# Substitutions in a minibinder against a bacterial DUF669 protein

The target is a bacterial DUF669 domain-containing protein.

Target sequence: MSLKDLANQTLENFNPQTDNASQQEAQGLPEGEFDVVLNSIKFHVYDSGYECIALDCEVIAGDNVGQHEFININLDPDFVAKDEKGNPYKLYEKYPNLLTTNIKYISQLAFATGVTLEEDDWEDMISLGQAFNDQEAKGSQFILEVSKSQNKAKTKTYTNYVFAKYADDPFGAGNQIEVSDEDIPF

Starting binder sequence: SEERREIRREIYRTLKEIRSRLQERGAEKEAQVVTNAIQYFLDDPERARRNGSYRGQTKEQLIAKLEAVLADQGLMSEEAVRLLELLRAQ

Co-folded model of the target and the binder:
Amino acid sequence: MSLKDLANQTLENFNPQTDNASQQEAQGLPEGEFDVVLNSIKFHVYDSGYECIALDCEVIAGDNVGQHEFININLDPDFVAKDEKGNPYKLYEKYPNLLTTNIKYISQLAFATGVTLEEDDWEDMISLGQAFNDQEAKGSQFILEVSKSQNKAKTKTYTNYVFAKYADDPFGAGNQIEVSDEDIPF
Amino acid sequence: SEERREIRREIYRTLKEIRSRLQERGAEKEAQVVTNAIQYFLDDPERARRNGSYRGQTKEQLIAKLEAVLADQGLMSEEAVRLLELLRAQ
């Protein structure tokens, strides 16, 4: 199921009188910062023809440990969506910031997982998926920030993400220094 | 390998172009055959290599359906022939 399909289904059926943030949280992580492990990242195709980079992020600490956040990131510049009347339109021609946001997500995710993306990797989602797979992004741990926003009418709720890298070892990647009592003056 | 990555990119671009043409002519059932091929060959990079089934269809069955669609729709270009040979080699 694509992120767009989930959003459309969730938001079109959203009743402000009976639906609140707690019902949205039952279908995904609440707002907050979460330590996660990347269980999988792959190019994925749904039966509808929706194509994305699909993430399975699992919380590994705190009150939400064991919960998953499934994230679908569409990066097809020519993606065709349908409006409420069923008429096709090019989503990113109408809403270019949605594609820009998704590109930033991929860039943050690559940084957070230690993946280097070359120009050719950005050719298409197959190439992106291959880069993450070849550089073994699966199993990486990072901070997932989750925030919620609403349209002006408060009839739709959108989930926003930040993929944040854990701080590096201050002594460099090749240093494996075990801390002793004398090494911590703080 | 770099050659394998280039082959997968070529398969994907060719399949998407074919699907786009089928969608433009309203051939939605035929476009779904292309989506199924993308799912089989590109969604899981190991499936074709291990000759696994997907939703009750083998690699050979999917290629045969795709070939039939291409022939029936008049889309058997040189690129389509190469696509079929690349898929058979997966």
């Amino acid at each position: 199921m694509s992120l767009k399909d989930l959003a459309n289904q969730t938001l079109e059926n959203f009743n402000p009188q009976t639906d609140n943030a707690s019902q949205q949280e039952a279908q995904g992580l609440p707002e907050g910062e979460f330590d996660v492990v990347l269980n999988s990242i792959k190019f994925h195709v749904y039966d509808s023809g929706y194509e994305c980079i699909a993430l399975d992020c699992e919380v590994i600490a705190g009150d939400n440990v064991g919960q998953h956040e499934f994230i679908n990131i569409n990066l097809d510049p020519d993606f065709v969506a349908k409006d409420e009347k069923g008429n096709p339109y090019k989503l990113y021609e109408k809403y270019p910031n949605l594609l820009t946001t998704n590109i930033k997500y991929i860039s943050q995710l690559a940084f957070a997982t230690g993946v280097t993306l070359e120009e050719d990797d950005w050719e298409d989602m197959i190439s992106l998926g291959q880069a993450f797979n070849d550089q073994e992004a699966k199993g990486s741990q990072f901070i997932l920030e989750v925030s919620k926003s609403q349209n002006k009418a408060k009839t739709k709720t959108y989930t926003n993400y930040v993929f944040a890298k854990y701080a590096d070892d201050p002594f460099g990647a090749g240093n494996q220094i075990e801390v002793s009592d004398e090494d911590i003056p703080f | 390998s770099e050659e394998r990555r280039e082959i997968r990119r070529e398969i994907y671009r060719t399949l998407k172009e074919i699907r786009s043409r089928l969608q433009e002519r309203g051939a939605e059932k035929e476009a779904q055959v292309v989506t199924n091929a993308i799912q089989y060959f590109l969604d899981d990079p190991e499936r074709a290599r291990r000759n696994g089934s997907y939703r009750g269809q083998t690699k050979e069955q999917l290629i045969a359906k795709l070939e039939a669609v291409l022939a029936d729709q008049g889309l058997m270009s040189e690129e389509a022939v190469r696509l079929l040979e690349l898929l058979r080699a997966q």

All structures and binding effects here are computed estimates that only experiment could confirm.

1. The first candidate carries Y12F. In binder helix 1, Y12 packs against target F43, E51, D124 and I126 and hydrogen-bonds to E51. The predicted interface is worse than that of the incumbent, the starting design. Phenylalanine keeps the ring's packing partners but lacks the hydroxyl, so the lost bond to E51 is the likely cost.

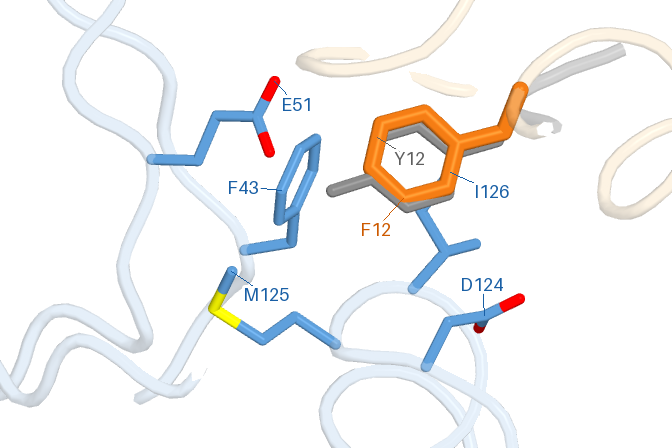
Y12F beside target F43, E51, D124 and I126, with the old side chain gray, the new one orange and target residues blue. Throughout, dashed lines are the polar contacts of just the one model drawn; a bond that most other predictions lack is treated as absent in the text.

2. I38Y replaces a helix 2 residue that packs against F43 and V45 on a target strand. The predicted outcome is a loss of affinity. Tyrosine trades target F43 for packing and a hydrogen bond with E51, while binder D43 loses its bond to the target's V45 backbone. The rigid ring may be an awkward fit here.

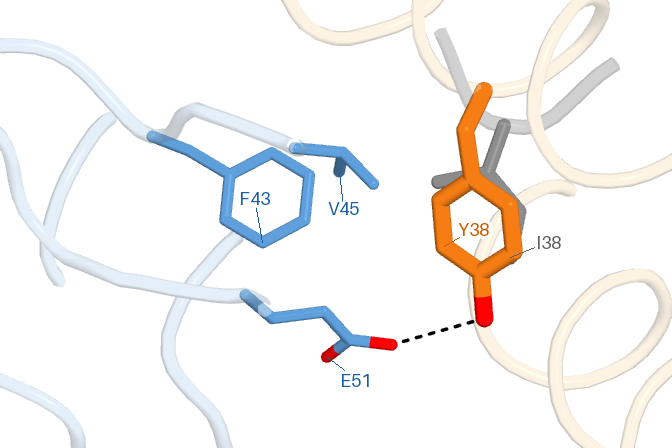
I38Y with target F43, V45 and E51.

3. This candidate combines R8M and Q39K. In helix 1, R8 hydrogen-bonds to target Q130; in helix 2, Q39 packs on target V45 and bonds to its backbone and to D47. In short, binding is expected to worsen. Lysine keeps the V45 contacts and forms a salt bridge with D47, but methionine cannot replace arginine as a hydrogen-bond donor and only grazes Q130. Either substitution could be responsible.

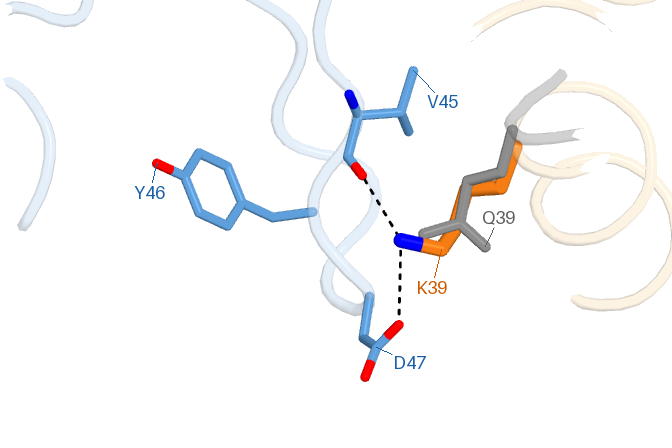
Q39K with target V45, Y46 and D47.

4. R8I and Y12F alter the helix 1 residues that hydrogen-bond to target Q130 and E51, respectively. Built from the incumbent, this variant is modelled as the weaker binder. Both bonds disappear, and isoleucine makes only marginal contact with target I126 and Q130, although binder R9 picks up a bond to Q130. Y12F is unfavorable alone, so the effect of R8I remains uncertain.

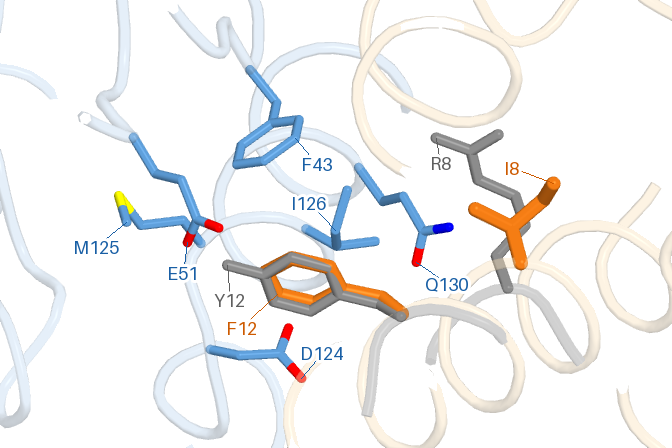
Y12F and R8I with target F43, E51, I126 and Q130.

5. Y12R puts a flexible cation in place of the ring that lies against target F43, E51, D124 and I126. Computation predicts that it weakens binding greatly. Arginine forms a salt bridge with E51 and still packs on I126, but gives up F43 and D124. Charge pairing apparently cannot replace the broad contact of an aromatic ring.

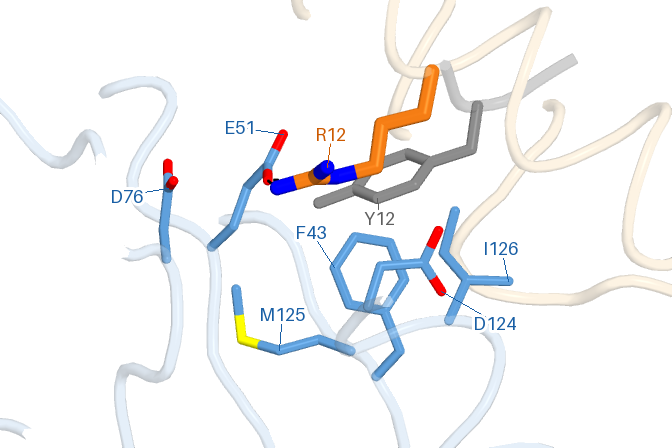
Y12R with target F43, E51, D124 and I126.

6. K16H and R19K lie further along helix 1, where K16 forms salt bridges with target E51 and D76, and R19 with E51. The predicted interface is better than the incumbent's, and this candidate takes its place. Histidine hydrogen-bonds to both acids and packs on D76; lysine keeps the E51 bridge and adds a bond to the target's G49 backbone. Binder E28 also pairs with target K82. The shorter side chains may fit this acidic patch better, but their contributions cannot be separated.

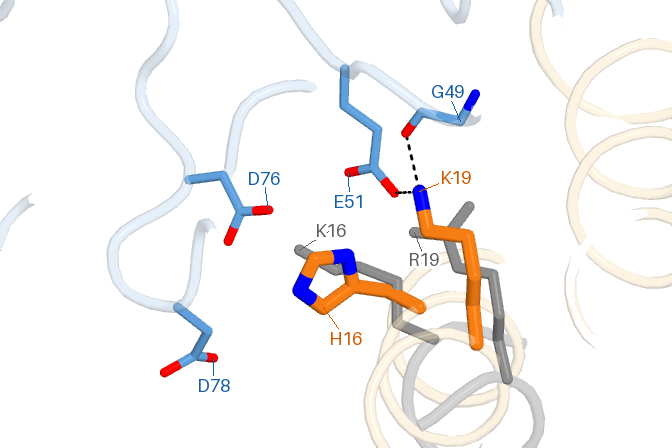
K16H and R19K with target G49, E51, D76 and D78.

7. K19S and R55A replace two basic residues: K19 engages target E51 and the G49 backbone, and R55, in a binder loop, pairs with target D47. The predicted outcome is lower affinity. Neither small side chain holds a steady contact with the target. The lost salt bridges probably matter, though the share of each is unknown.

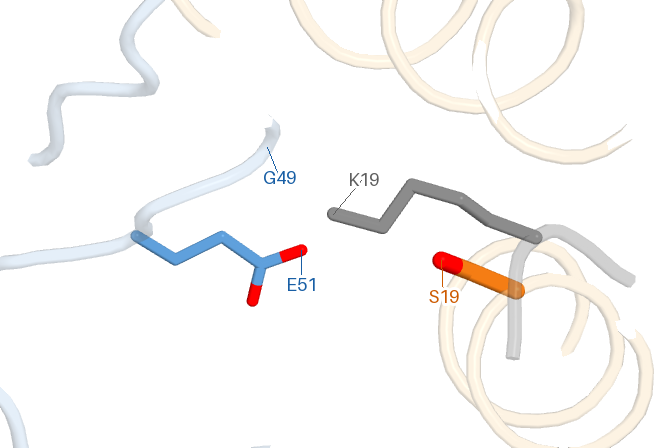
K19S with target G49 and E51.

8. H16K and E24A come next, both in helix 1. H16 bonds to target E51 and D76, whereas E24 only brushes target K90. In brief, little change in binding is expected, and the incumbent stays. The restored lysine pairs with E51, binder K19 loses its bonds to E51 and G49, and alanine makes no steady contact. The two lysines may compete for one acid, yet histidine appears dispensable in this combination.

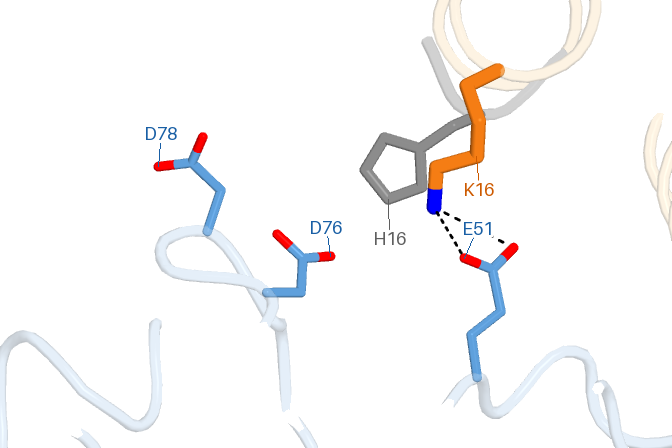
H16K with target E51, D76 and D78.

9. R55K changes the loop residue that forms a salt bridge with target D47. The variant is modelled as neither stronger nor weaker than the incumbent and is not kept. Lysine makes the same bridge, suggesting that either cation serves.

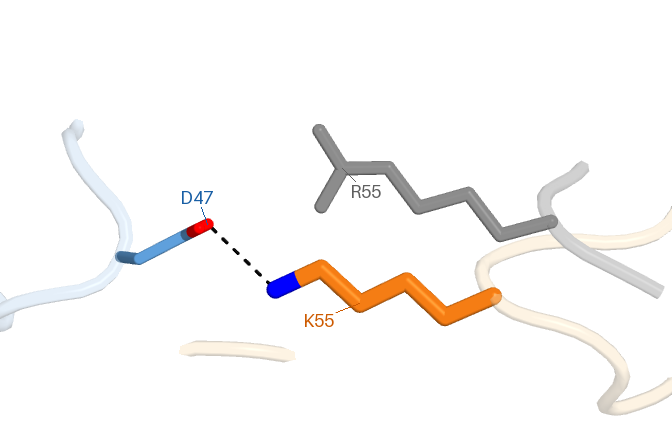
R55K with target D47.

10. T35V exchanges a hydroxyl for a methyl on a helix 2 residue that packs against target G49. The calculation leaves predicted binding about unchanged, so threonine stays. Valine has nearly the same shape and makes the same contact, which seems to need no hydroxyl.

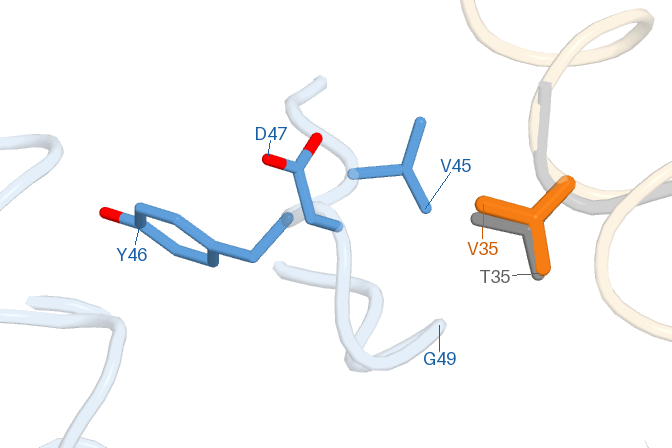
T35V with target D47 and G49.

11. Q32E accompanies R55K. In helix 2, Q32 hydrogen-bonds to the backbone of target D47, whose side chain pairs with binder R55. The predicted interface roughly equals that of the incumbent, which is retained. Glutamate loses the bond, lysine keeps the bridge, and binder T35 gains packing on D47. Since R55K alone is neutral, the Q32 bond probably contributes little.

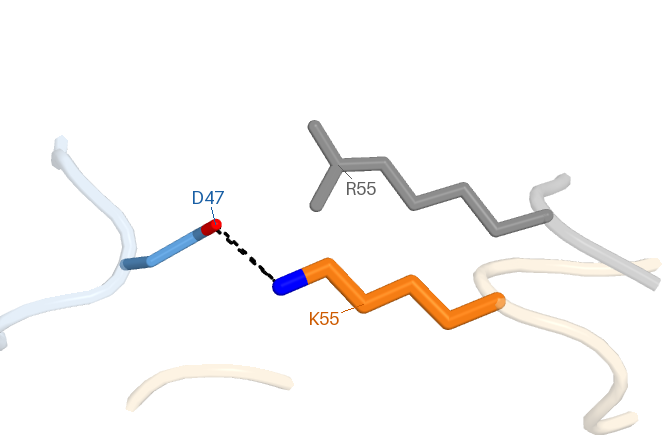
R55K with target D47.

12. R5H sits near the start of helix 1, where arginine packs on Q130 and pairs with D134 in a target helix. No real change in affinity is predicted, and arginine stays. Histidine loses the salt bridge but packs on Q130 and hydrogen-bonds to it, perhaps an even exchange.

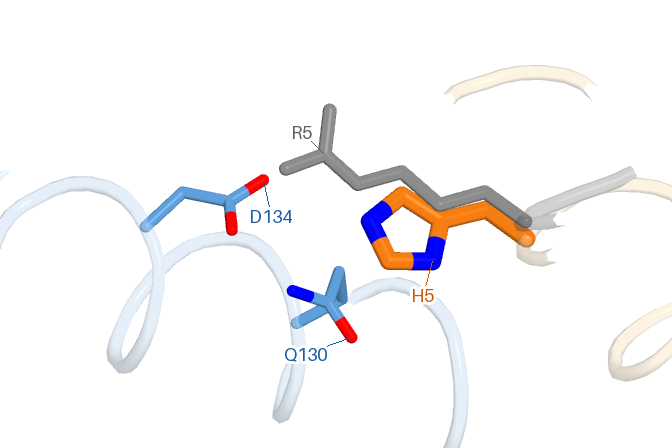
R5H with target Q130 and D134.

13. This candidate joins Y12H with D43T. Y12 spans target F43, E51, D124 and I126; binder D43, in helix 2, packs on target H44 and bonds to it and to the V45 backbone. In short, much worse binding is expected. Histidine still bonds to E51 but packs only on I126, while threonine exchanges aspartate's bonds for packing on target F43 and V45. Both the smaller ring and the missing bonds may contribute.

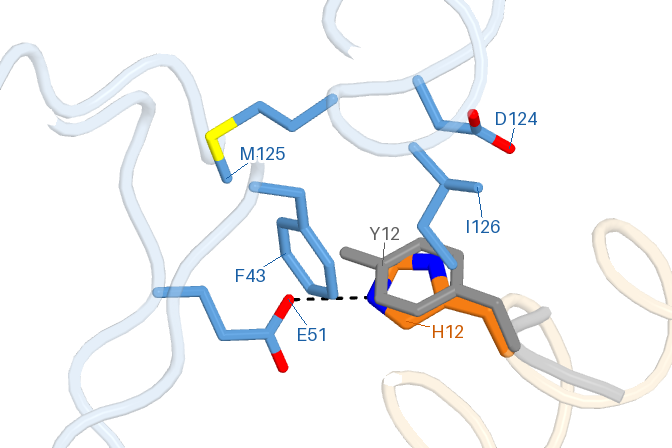
Y12H with target F43, E51, D124 and I126.

14. D43E lengthens the binder acid that bonds to target H44 and the V45 backbone. Built from the incumbent, the variant is modelled as an equally strong binder and is set aside. Glutamate preserves both bonds and adds packing on V45, so the carboxylate seems to matter more than the length.

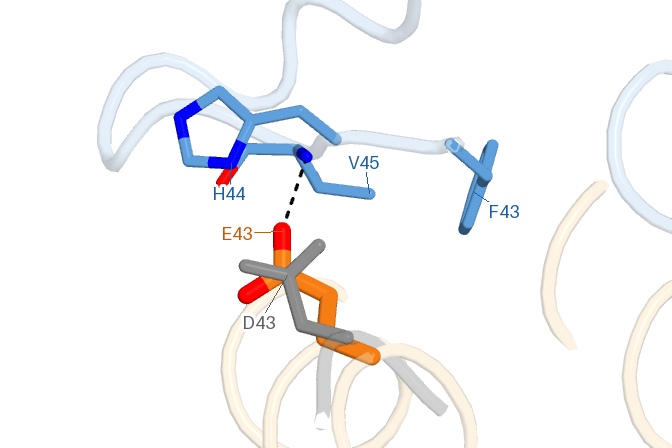
D43E with target F43, H44 and V45.

15. A68H alters a helix 4 residue with no steady target contact. Computation predicts essentially unchanged binding, and alanine stays. Histidine does not engage the target either, as suits a position away from the interface.

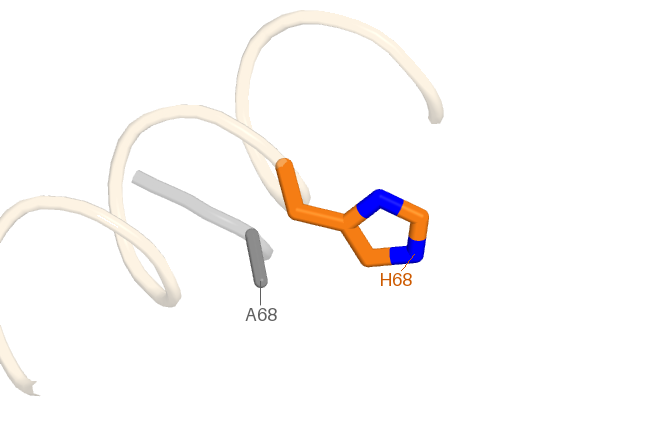
A68H, with no target residue close enough to be drawn.

16. Y12N and D43V replace the ring beside target F43 and E51 and the acid bonded to target H44 and V45. The predicted interface is far worse than the incumbent's. Asparagine contacts D124 and I126 but loses F43 and E51, and valine packs on target F43 and V45 without hydrogen bonds. Binder R5 also loses its contacts, and binder E2 comes near the like-charged target D120. Losing both anchors may shift the binder, though neither substitution is tested alone.

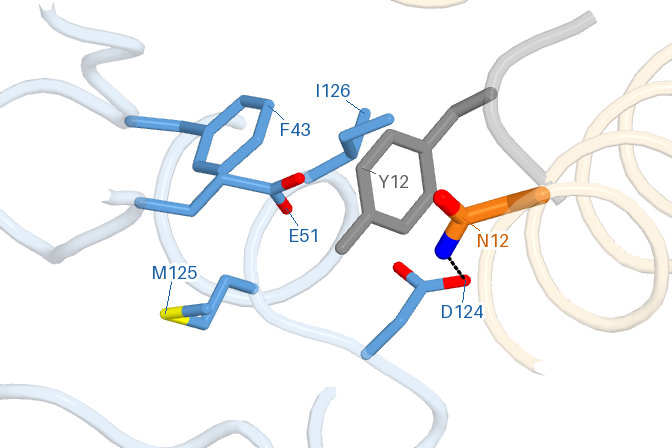
Y12N with target F43, E51, D124 and I126.

17. I38M replaces the branched helix 2 residue that packs on target F43 and V45. The predicted outcome is a gain of affinity, and the candidate becomes the incumbent. Methionine packs on V45 and E51, while binder L42 regains target F43 and binder T35 adds packing on target D47. Tyrosine reached the same two partners in candidate 2, so methionine's advantage may lie in a slim, flexible chain that lets its neighbors settle.

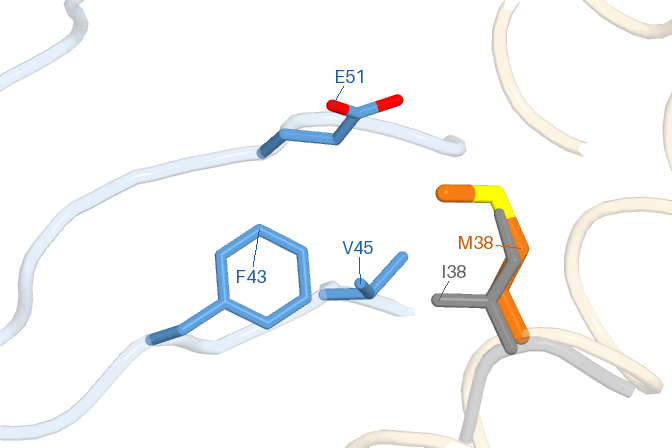
I38M with target F43, V45 and E51.

18. R55K is tried on the new incumbent, whose R55 still pairs with target D47. In brief, no change in binding is expected, and arginine stays. Lysine again preserves the salt bridge, consistent with charge being what counts.

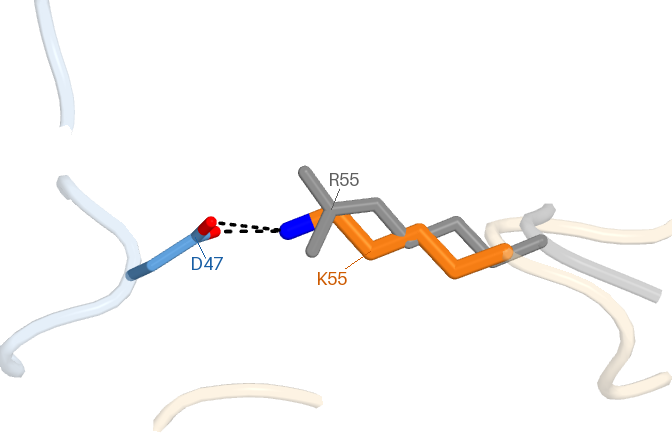
R55K with target D47.

The best design overall is candidate 17, which carries K16H, R19K and I38M and is predicted to bind far better than the starting design.

Final binder sequence: SEERREIRREIYRTLHEIKSRLQERGAEKEAQVVTNAMQYFLDDPERARRNGSYRGQTKEQLIAKLEAVLADQGLMSEEAVRLLELLRAQ

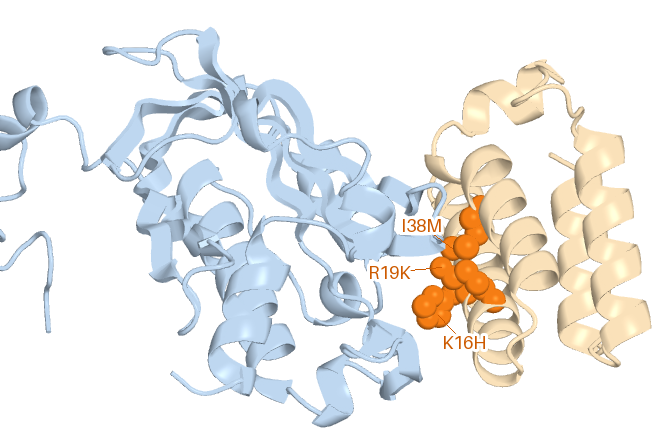
The final complex, with the target pale blue, the binder pale orange and the side chains that differ from the start shown as orange spheres.

The predictions favor a binder that covers the target's hydrophobic F43, V45 and I126 while supplying polar partners to the surrounding acids. Binder position 12 is the clearest anchor: tyrosine provides both a broad ring and a hydrogen bond to target E51, and every candidate that replaces it is predicted to bind more weakly. Position 38 favors flexible methionine over branched isoleucine or bulky tyrosine. Histidine at 16 with lysine at 19 suits target E51, D76 and G49, although lysine at 16 also appears workable.

Along the target strand, the models favor keeping binder Q39 and either aspartate or glutamate at 43, which bond to the V45 backbone. Either arginine or lysine at 55 serves target D47. Binder positions 5, 32, 35 and 68 tolerate the substitutions tried, without predicted gain. Beyond replacing Y12, the changes to avoid are nonpolar residues at 8, threonine or valine at 43, and removal of the charges at 19 and 55, although the evidence against these comes only from paired substitutions.